# Mutations in a minibinder against a carbohydrate kinase PfkB domain-containing protein

The target is a carbohydrate kinase PfkB domain-containing protein.

Target sequence: MIVTFTPNPSLDKTLELDAPLRPGAVQRAIGHTAEPGGKGVNISRALTAAGTPSVAVLPGDPKDPVLLALQELGVPARALPLGAPLRTNTAITDPQGVTTKINEPGPAFDAALTDALLQLLLQASAGASWVALAGSLPPGVPVDFYAQAITALRSSFGDQAPRIALDTSGEPMAAALPAEPDLIKPNAEELLELHAAFTGSVAPDASGAQRLAEELETDPARAVQLATELQHHGARAALVTLGAHGAVLIPRLTRRDDAGAPVALRAWGPPIVPRSTVGAGDASLAGFLAAAQAGASETDSLKHAMAMGRAAAELPGSIMPTPHHLSTETLSTEHLVLNPRTRPTVNVETP

Starting binder sequence: SLEALEKALGGSAEEKLLFRNAQRLQDAIDNGDDPEYMRGLAHRIRFLIRMARKRKGANEEFIKLGSEVFKDLLDRVAEIDPELAKKYYDVF

Computed backbone of the complex, before any changes:
Amino acid sequence: MIVTFTPNPSLDKTLELDAPLRPGAVQRAIGHTAEPGGKGVNISRALTAAGTPSVAVLPGDPKDPVLLALQELGVPARALPLGAPLRTNTAITDPQGVTTKINEPGPAFDAALTDALLQLLLQASAGASWVALAGSLPPGVPVDFYAQAITALRSSFGDQAPRIALDTSGEPMAAALPAEPDLIKPNAEELLELHAAFTGSVAPDASGAQRLAEELETDPARAVQLATELQHHGARAALVTLGAHGAVLIPRLTRRDDAGAPVALRAWGPPIVPRSTVGAGDASLAGFLAAAQAGASETDSLKHAMAMGRAAAELPGSIMPTPHHLSTETLSTEHLVLNPRTRPTVNVETP
Amino acid sequence: SLEALEKALGGSAEEKLLFRNAQRLQDAIDNGDDPEYMRGLAHRIRFLIRMARKRKGANEEFIKLGSEVFKDLLDRVAEIDPELAKKYYDVF
């Protein structure tokens, strides 16, 4: 059983225009869609479509459009009633392929509601093999909430505690690493952001960040190097996604490097024609967790993650692949080895 | 001492992590390990002390001993790299 946790889920609304968006004007949409959203919700949607048992834990009233959509999709869910609507994220598309996104902050949580959501997560996680903690935090939730969730799961279940995956960004990601998540899943931009947070570097502006992320996506050895420089901060493993260029898995992130030993696995495949990358990373994580739960090797788990993410990207919107969409025979893998580094030594044998 | 800290452990995961990271930091210092590894461990220990203090029913004996152990370890890191250690004294 895989449990997914989405503390700030959304209704993902797309409005289609027949002309470019004009700020300040009144325009009429020629089409619209709405889908349930949030990273953990998407992971559960992917697991359900693949036939892997899962439970989505999220806030929301029983009649909220997000919860109704999950019920219609057959996605098992446990929800904390709010008495308030969940947020809507709006995407506006035009004929030239430009997408403008407007994300709402979501309903505010006080301490009592935050604790109730954590208790629901703990209740839902008994006997789980994996818990995936995913997405942004609602307003009012402490920045270290994911660290609290990780330690609460382990205190509650002891030796029977699930393995814990974390898929978030920004300050909540950095604040959670001291609690030693079993797996983090950053993309290239999220990895750079996380690396900058721990090195104290000044982040580039938005165009600079995008350019660096695109460069990193084409350089798996550098992605492994940056991720291993985070080995000191708590995460036990990392699945780094590189967009169209595949992914790398660092299965023992807290391990000290041995000279000439493999430190990572890389997977990639031939180019695909994407229809929508929305939820592709969430499908990749779902694929990894499903394979890992089934006792697959690290290589096969990474290949399954890539197959899921690639298949999701070839589907429109955030539609999730079923088993007949998946192919691993075109995927390639390799081990990556980092050269040993000269480290400064502090010899304490002299006064 | 780490021995006293181990004896004061309760059942919480943050206390177990704090003790484990204190052991790792002591070993890193004794072995002359990478200063960036020491920084990562110090960051984690400081965070875990803060988390343990906020918990309802906080284990005051453990927190006191953990803070004392961490201060002693930071004083040793300061002999190696004062700028590295300086940042983490704000937890006391």
């Amino acid at each position: 059983m895989i449990v997914t946790f989405t503390p700030n889920p959304s209704l993902d609304k797309t409005l289609e225009l027949d002309a470019p968006l004009r700020p300040g004007a009144v325009q009429r949409a020629i089409g619209h869609t709405a889908e349930p959203g949030g990273k953990g919700v998407n992971i559960s949607r992917a697991l359900t479509a693949a036939g892997t048992p899962s439970v989505a834990v999220l806030p929301g009233d029983p009649k909220d459009p997000v919860l109704l959509a999950l019920q219609e999709l057959g996605v098992p869910a446990r929800a904390l009633p709010l008495g308030a609507p969940l947020r809507t994220n709006t995407a506006i598309t035009d004929p030239q392929g430009v997408t403008t996104k407007i994300n709402e902050p979501g309903p505010a949580f006080d301490a009592a509601l935050t604790d109730a959501l954590l208790q629901l997560l703990l209740q839902a996680s008994a006997g789980a093999s994996w818990v995936a903690l995913a997405g942004s935090l609602p307003p009012g939730v402490p920045v270290d909430f994911y660290a609290q969730a990780i330690t609460a799961l382990r205190s509650s279940f002891g030796d029977q505690a699930p393995r814990i995956a974390l898929d978030t960004s920004g300050e909540p990601m950095a604040a959670a690493l001291p609690a030693e998540p079993d797996l983090i899943k950053p993309n290239a931009e999220e990895l750079l952001e996380l690396h900058a947070a721990f090195t104290g570097s000044v982040a580039p502006d938005a165009s600079g960040a995008q350019r660096l992320a695109e460069e990193l996506e084409t350089d798996p050895a550098r992605a492994v190097q940056l991720a291993t420089e985070l080995q000191h901060h708590g995460a036990r493993a990392a699945l780094v996604t590189l967009g169209a260029h595949g992914a790398v898995l660092i299965p023992r992130l807290t391990r000290r490097d041995d000279a000439g030993a493999p430190v990572a696995l890389r997977a990639w495949g031939p180019p695909i024609v994407p229809r929508s990358t929305v939820g592709a990373g969430d499908a990749s994580l779902a694929g990894f967790l499903a394979a890992a739960q089934a006792g697959a090797s690290e290589t096969d788990s990474l290949k399954h993650a890539m197959a899921m993410g690639r298949a999701a990207a070839e589907l429109p919107g955030s539609i999730m692949p079923t088993p007949h969409h998946l192919s691993t025979e075109t995927l390639s893998t390799e081990h990556l080895v980092l050269n040993p580094r000269t480290r400064p030594t502090v010899n304490v044998e002299t006064p | 001492s780490l021995e006293a800290l181990e004896k004061a452990l309760g059942g919480s995961a943050e206390e177990k992590l704090l003790f484990r990271n204190a052991q790792r930091l002591q070993d890193a210092i004794d072995n002359g390990d990478d200063p960036e590894y020491m920084r990562g461990l110090a960051h984690r220990i400081r965070f875990l002390i803060r988390m343990a203090r906020k918990r309802k029913g906080a284990n005051e004996e453990f927190i006191k001993l953990g803070s004392e152990v961490f201060k002693d370890l930071l004083d040793r890191v300061a002999e190696i790299d004062p700028e590295l250690a300086k940042k983490y004294y704000d937890v006391f």

All structures and binding effects described here are computed rather than measured.

## G11->K/L17->Y/F47->Y

For the G11->K/L17->Y/F47->Y mutant, predicted affinity declines sharply from the starting design. Originally, binder L17 rests on target A179 and E180, and binder F47 on target D144, A147, A175 and P178. The larger, more polar tyrosines may fit poorly, but no reliable binding mode emerges to show how.

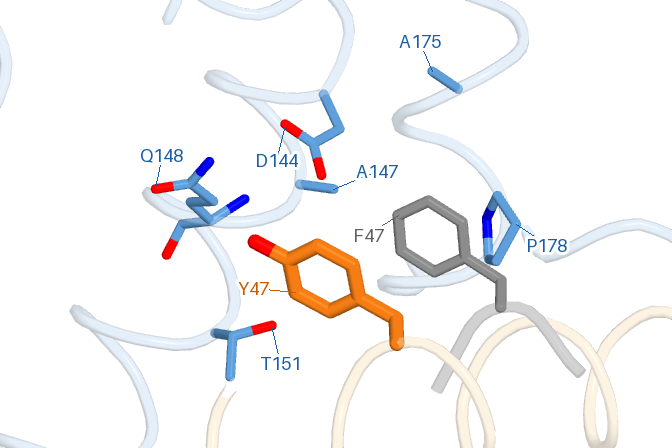
F47->Y (old side chain gray, new orange) near target D144, A147, A175 and P178 (blue). Throughout, dashed lines are the polar contacts of just the one model drawn; only those that persist from model to model count as bonds in the text.

## S12->L/F47->Y/I80->L

With S12->L/F47->Y/I80->L, modelled affinity falls far below the current lead, still the starting design. Binder S12 originally grazes target S155, and binder I80 has no stable contact. The mutant cannot be placed reliably, and the recurrence of Y47 suggests, without proving, that its hydroxyl suits this largely nonpolar patch poorly.

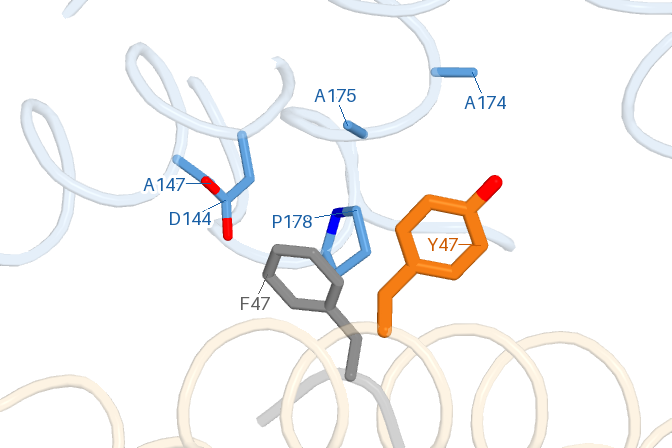
F47->Y beside target D144, A147, A175 and P178.

## N21->H/A58->S

The prediction for N21->H/A58->S is a large decline from the current lead. Binder N21 only brushes target E180, while binder A58 has no steady partner. These sparse contacts do not explain why the mutant lacks a defined pose.

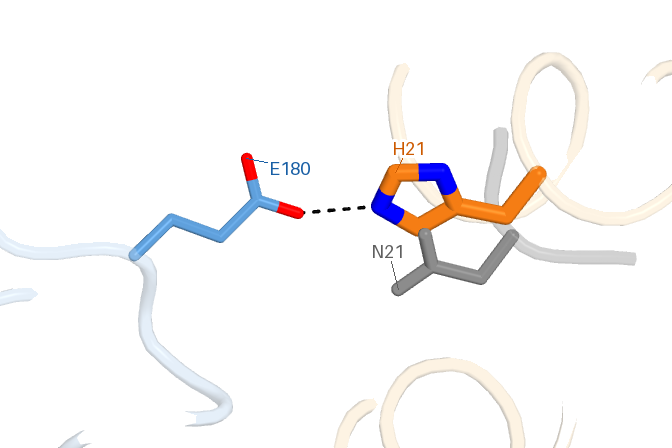
N21->H beside target E180.

## R24->E/R44->K/L65->V

Introducing R24->E/R44->K/L65->V greatly lowers predicted affinity. Binder position 24 loses its salt bridge to target E180. Binder K44 keeps its own but gives up target G234 and a hydrogen bond to the H232 backbone. The pose shifts, bringing binder H43 onto target F198, while position 65 remains unengaged. Reversing a charge near E180 may contribute to the loss.

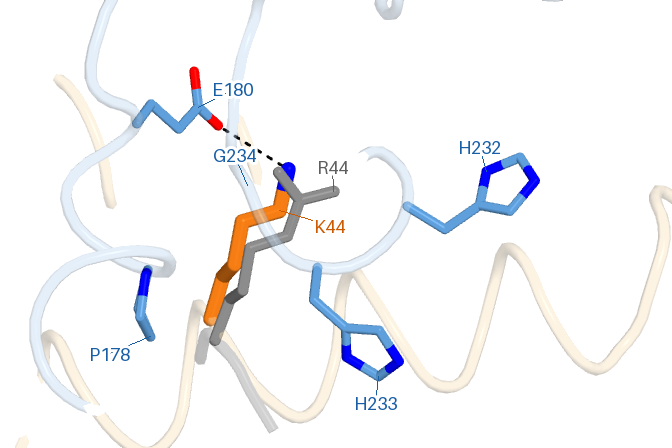
R44->K among target P178, E180, H232, H233 and G234.

## S12->Y/D33->E/R44->N

For S12->Y/D33->E/R44->N, computed affinity declines. Binder Y12 still only grazes target S155, and binder position 33 moves its salt bridge from target R256 to R255. The short, neutral binder N44 retains target P178 and hydrogen-bonds to the H233 backbone, but forfeits the E180 salt bridge. That loss plausibly outweighs a new bond from binder R39 to the target F198 backbone.

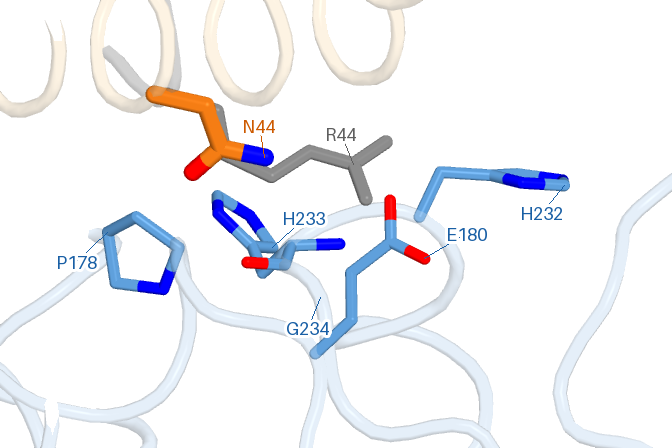
R44->N near target P178, E180 and H233.

## E14->R/N21->V/H43->R

With E14->R/N21->V/H43->R, expected affinity falls steeply, and no dependable pose remains. The original binder residues make only glancing contacts: E14 with target T151 and S155, N21 with target E180, and H43 with target P178 and F198. The cause is therefore unclear.

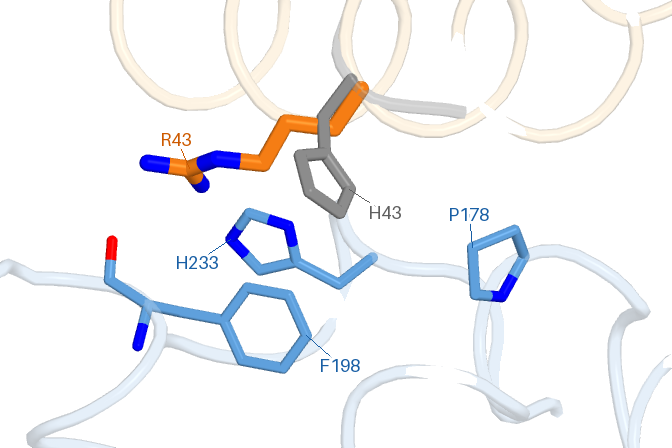
H43->R, overlaid on the earlier pose, near target P178, F198 and H233.

## R44->K/F47->A

The prediction for R44->K/F47->A is an improvement, making this mutant the current lead. Binder K44 keeps target P178, H233 and the E180 salt bridge while releasing G234 and H232. Binder A47 retains only target P178 from the phenylalanine's patch.

The pose shifts, so that binder H43 lies against target F198 and binder R39 hydrogen-bonds to that residue's backbone. Removing the bulky ring may let the helix settle more favorably, although neither mutation is tested alone.

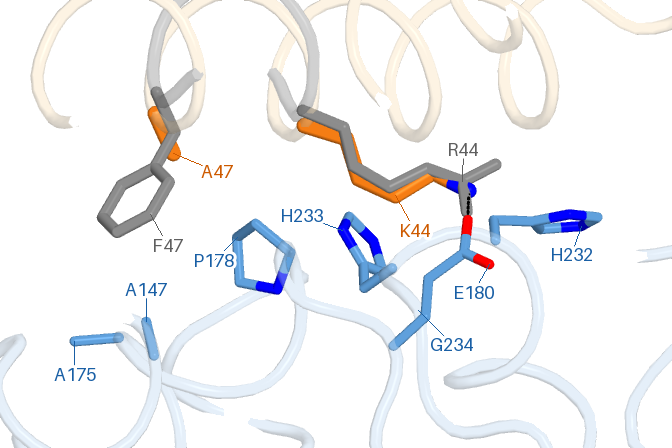
R44->K/F47->A near target A147, A175, P178, E180 and H233.

## R20->L/K44->R/K54->L

Introducing R20->L/K44->R/K54->L strongly lowers modelled affinity relative to the new lead. Binder R44 recovers its original contacts, and position 20 has no steady partner before or after. Binder L54, however, cannot maintain lysine's salt bridge with target D144, a likely source of the penalty.

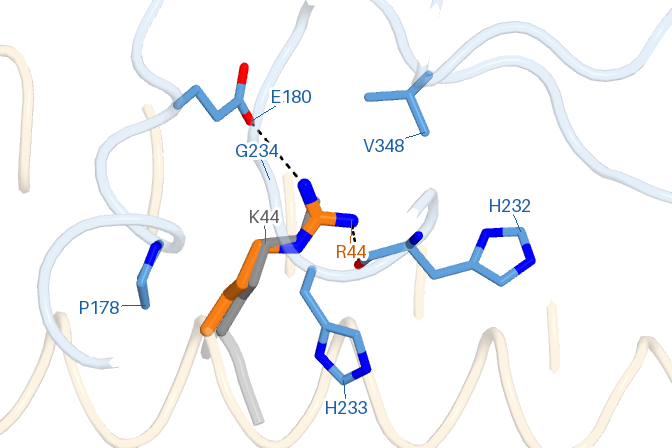
K44->R near target P178, E180, H232, H233 and G234.

## L17->E/A28->Q

For L17->E/A28->Q, predicted affinity declines severely, leaving no credible pose. Binder A28 has no lasting contact, whereas binder L17 covers target A179 and E180. Glutamate there would replace hydrophobic packing with a negative charge that E180 probably repels.

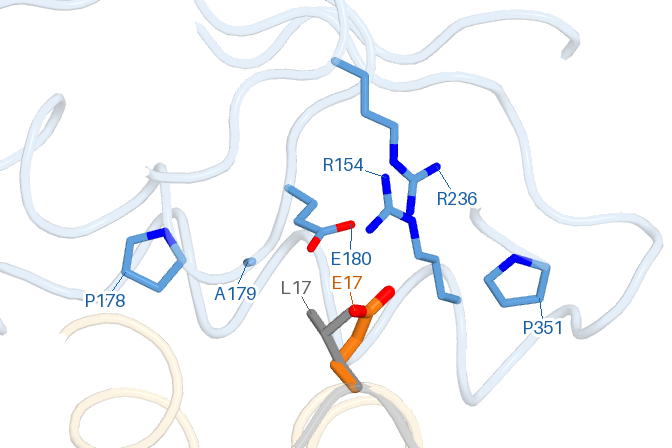
L17->E, overlaid on the earlier pose, near target R154, A179 and E180.

## G11->L/D27->F/L48->F

With G11->L/D27->F/L48->F, computed affinity falls far below the current lead, and placement becomes uncertain. Beforehand, binder G11 and L48 skim target S155 and P178, respectively, and binder D27 has no stable partner. Each mutation adds hydrophobic bulk, but the contacts identify no cause.

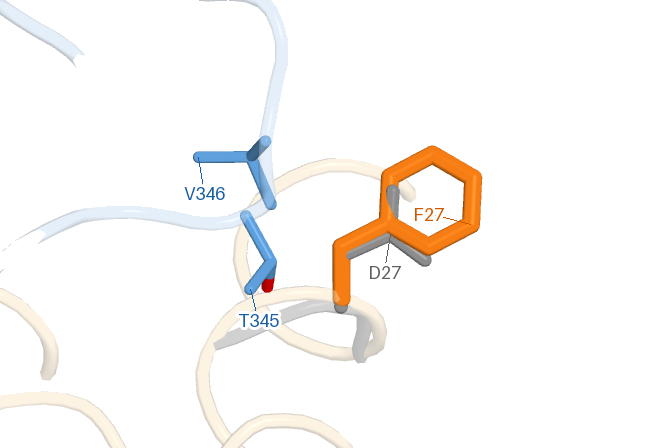
D27->F, overlaid on the earlier pose, near target T345 and V346.

## L17->R/N21->R/A47->S

The prediction for L17->R/N21->R/A47->S is a steep decline, without a reliable pose. Binder arginines at 17 and 21 could in principle pair with target E180, but the mutant sacrifices nonpolar side chains facing target A179 and P178. Tyrosine, glutamate and arginine at 17 all accompany large losses, suggesting a preference for leucine, though other mutations are always present.

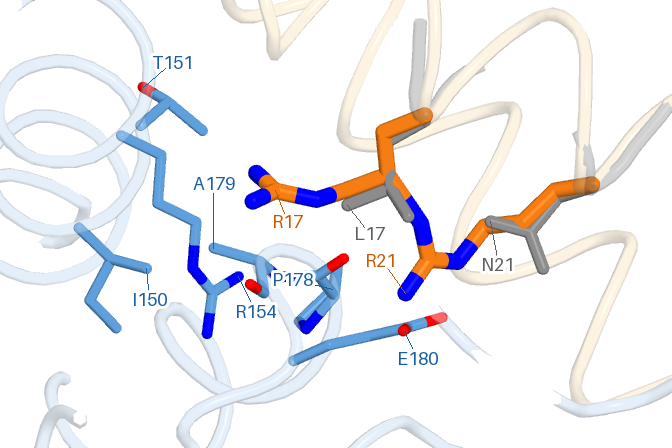
L17->R/N21->R, overlaid on the earlier pose, near target R154, A179 and E180.

## E14->D/M51->L/K54->R

Introducing E14->D/M51->L/K54->R raises predicted affinity, and all three mutations pass into the current lead. Binder D14 preserves contact with target T151, and binder R54 preserves the salt bridge to target D144. Binder L51 adds target Q148 to methionine's contacts with A147 and T151. The branched, less flexible leucine may fit this helical surface better, and arginine may engage the carboxylate more fully, but their contributions cannot be separated.

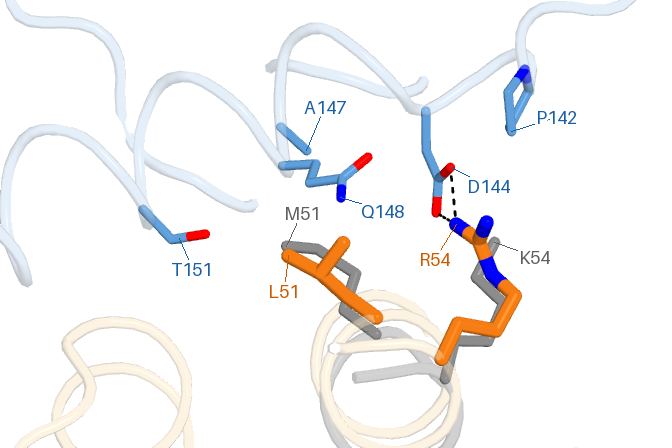
M51->L/K54->R near target D144, A147, Q148 and T151.

## A47->F/L51->M/R54->K

For A47->F/L51->M/R54->K, modelled affinity declines sharply. Restoring these starting residues alters the binder surface facing target P178, A147, Q148, T151 and D144, and no trustworthy pose results. The mutant differs from the previous lead only by D14 and F47, suggesting that the large ring is unfavorable, at least alongside binder K44.

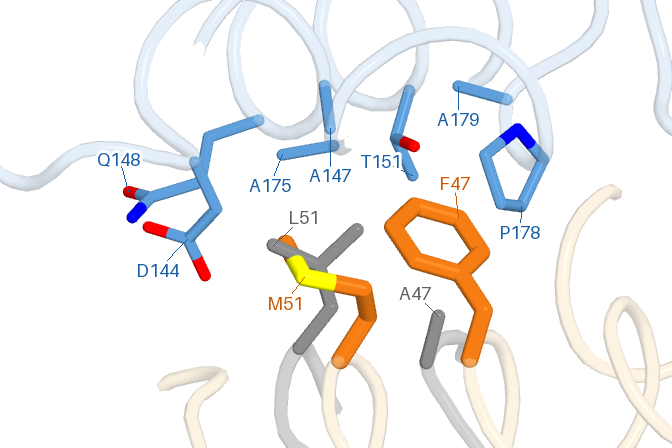
A47->F/L51->M near target A147, Q148, T151 and P178.

## R24->L/D33->E/K44->R

With R24->L/D33->E/K44->R, expected affinity stays about level, and the current lead is retained. Binder L24 loses the salt bridge to target E180, while binder R44 keeps its own and also packs against that glutamate. Binder position 33 switches from target R255 to R256, and binder A13 loses packing against target S155. The bridge from position 24 appears dispensable here, perhaps because R44 compensates.

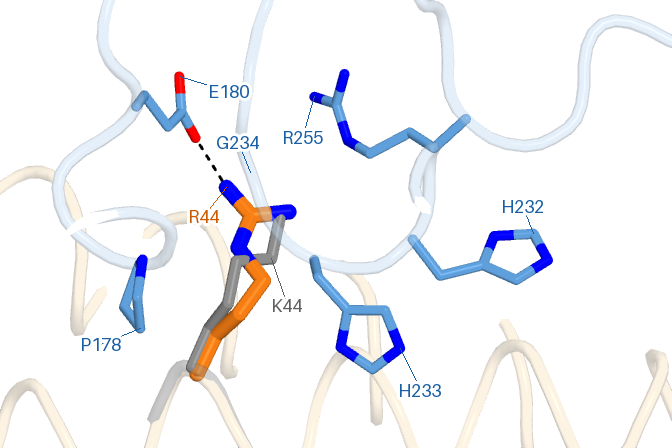
K44->R beside target P178, E180 and H233.

## Y37->E/G40->N/H43->S

The prediction for Y37->E/G40->N/H43->S is a large decline. Binder position 37 trades aromatic packing against target H232 and R255 for a hydrogen bond to H232, and binder S43 loses target F198. The salt bridges from binder R24 and D33 also disappear. New packing, of binder N40 against target H232 and H233 and binder R54 against target P142, seemingly cannot replace the lost rings and charge pairs.

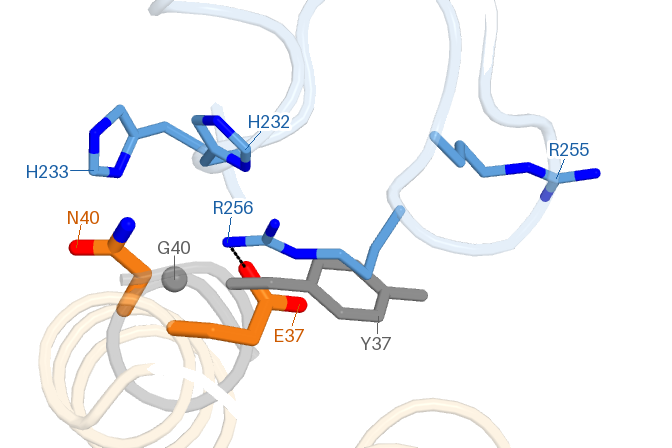
Y37->E/G40->N near target H232, H233, R255 and R256.

## R44->K/F47->A/E14->D/M51->L/K54->R in combination

The best design carries these five mutations, has a confidently modelled interface and is predicted to bind far better than the starting design.

Final binder sequence: SLEALEKALGGSADEKLLFRNAQRLQDAIDNGDDPEYMRGLAHKIRALIRLARRRKGANEEFIKLGSEVFKDLLDRVAEIDPELAKKYYDVF

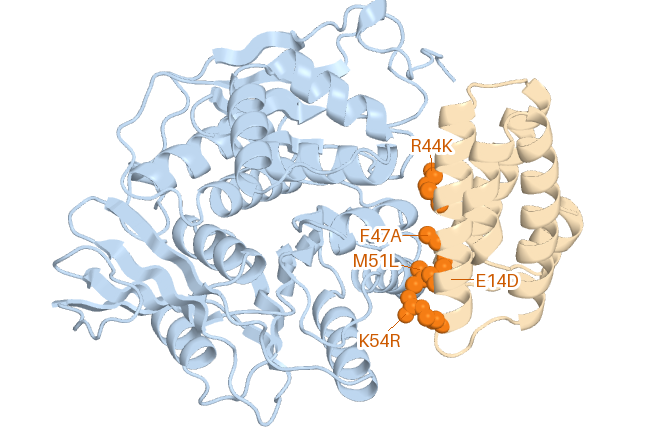
The final complex, with the target pale blue, the binder pale orange and the mutated side chains as orange spheres.

The predictions favor positive side chains opposite the target's acids: lysine or arginine at binder position 44 for target E180, and a basic residue at 54, arginine in the best design, for target D144. They also favor aliphatic packing, with binder L17 on target A179 and E180, a small A47 on target P178, and L51 on target A147, Q148 and T151. Binder rings Y37 and H43 appear worth keeping against target H232 and F198, as does binder A13, which hydrogen-bonds through its backbone to target S155.

Because every mutant combines changes, these preferences remain inferences. Within that limit, the predictions argue against charged or aromatic residues at binder position 17, an acid at 24, large rings at 47, neutral residues at 44 or 54, and removing the rings at 37 and 43 together.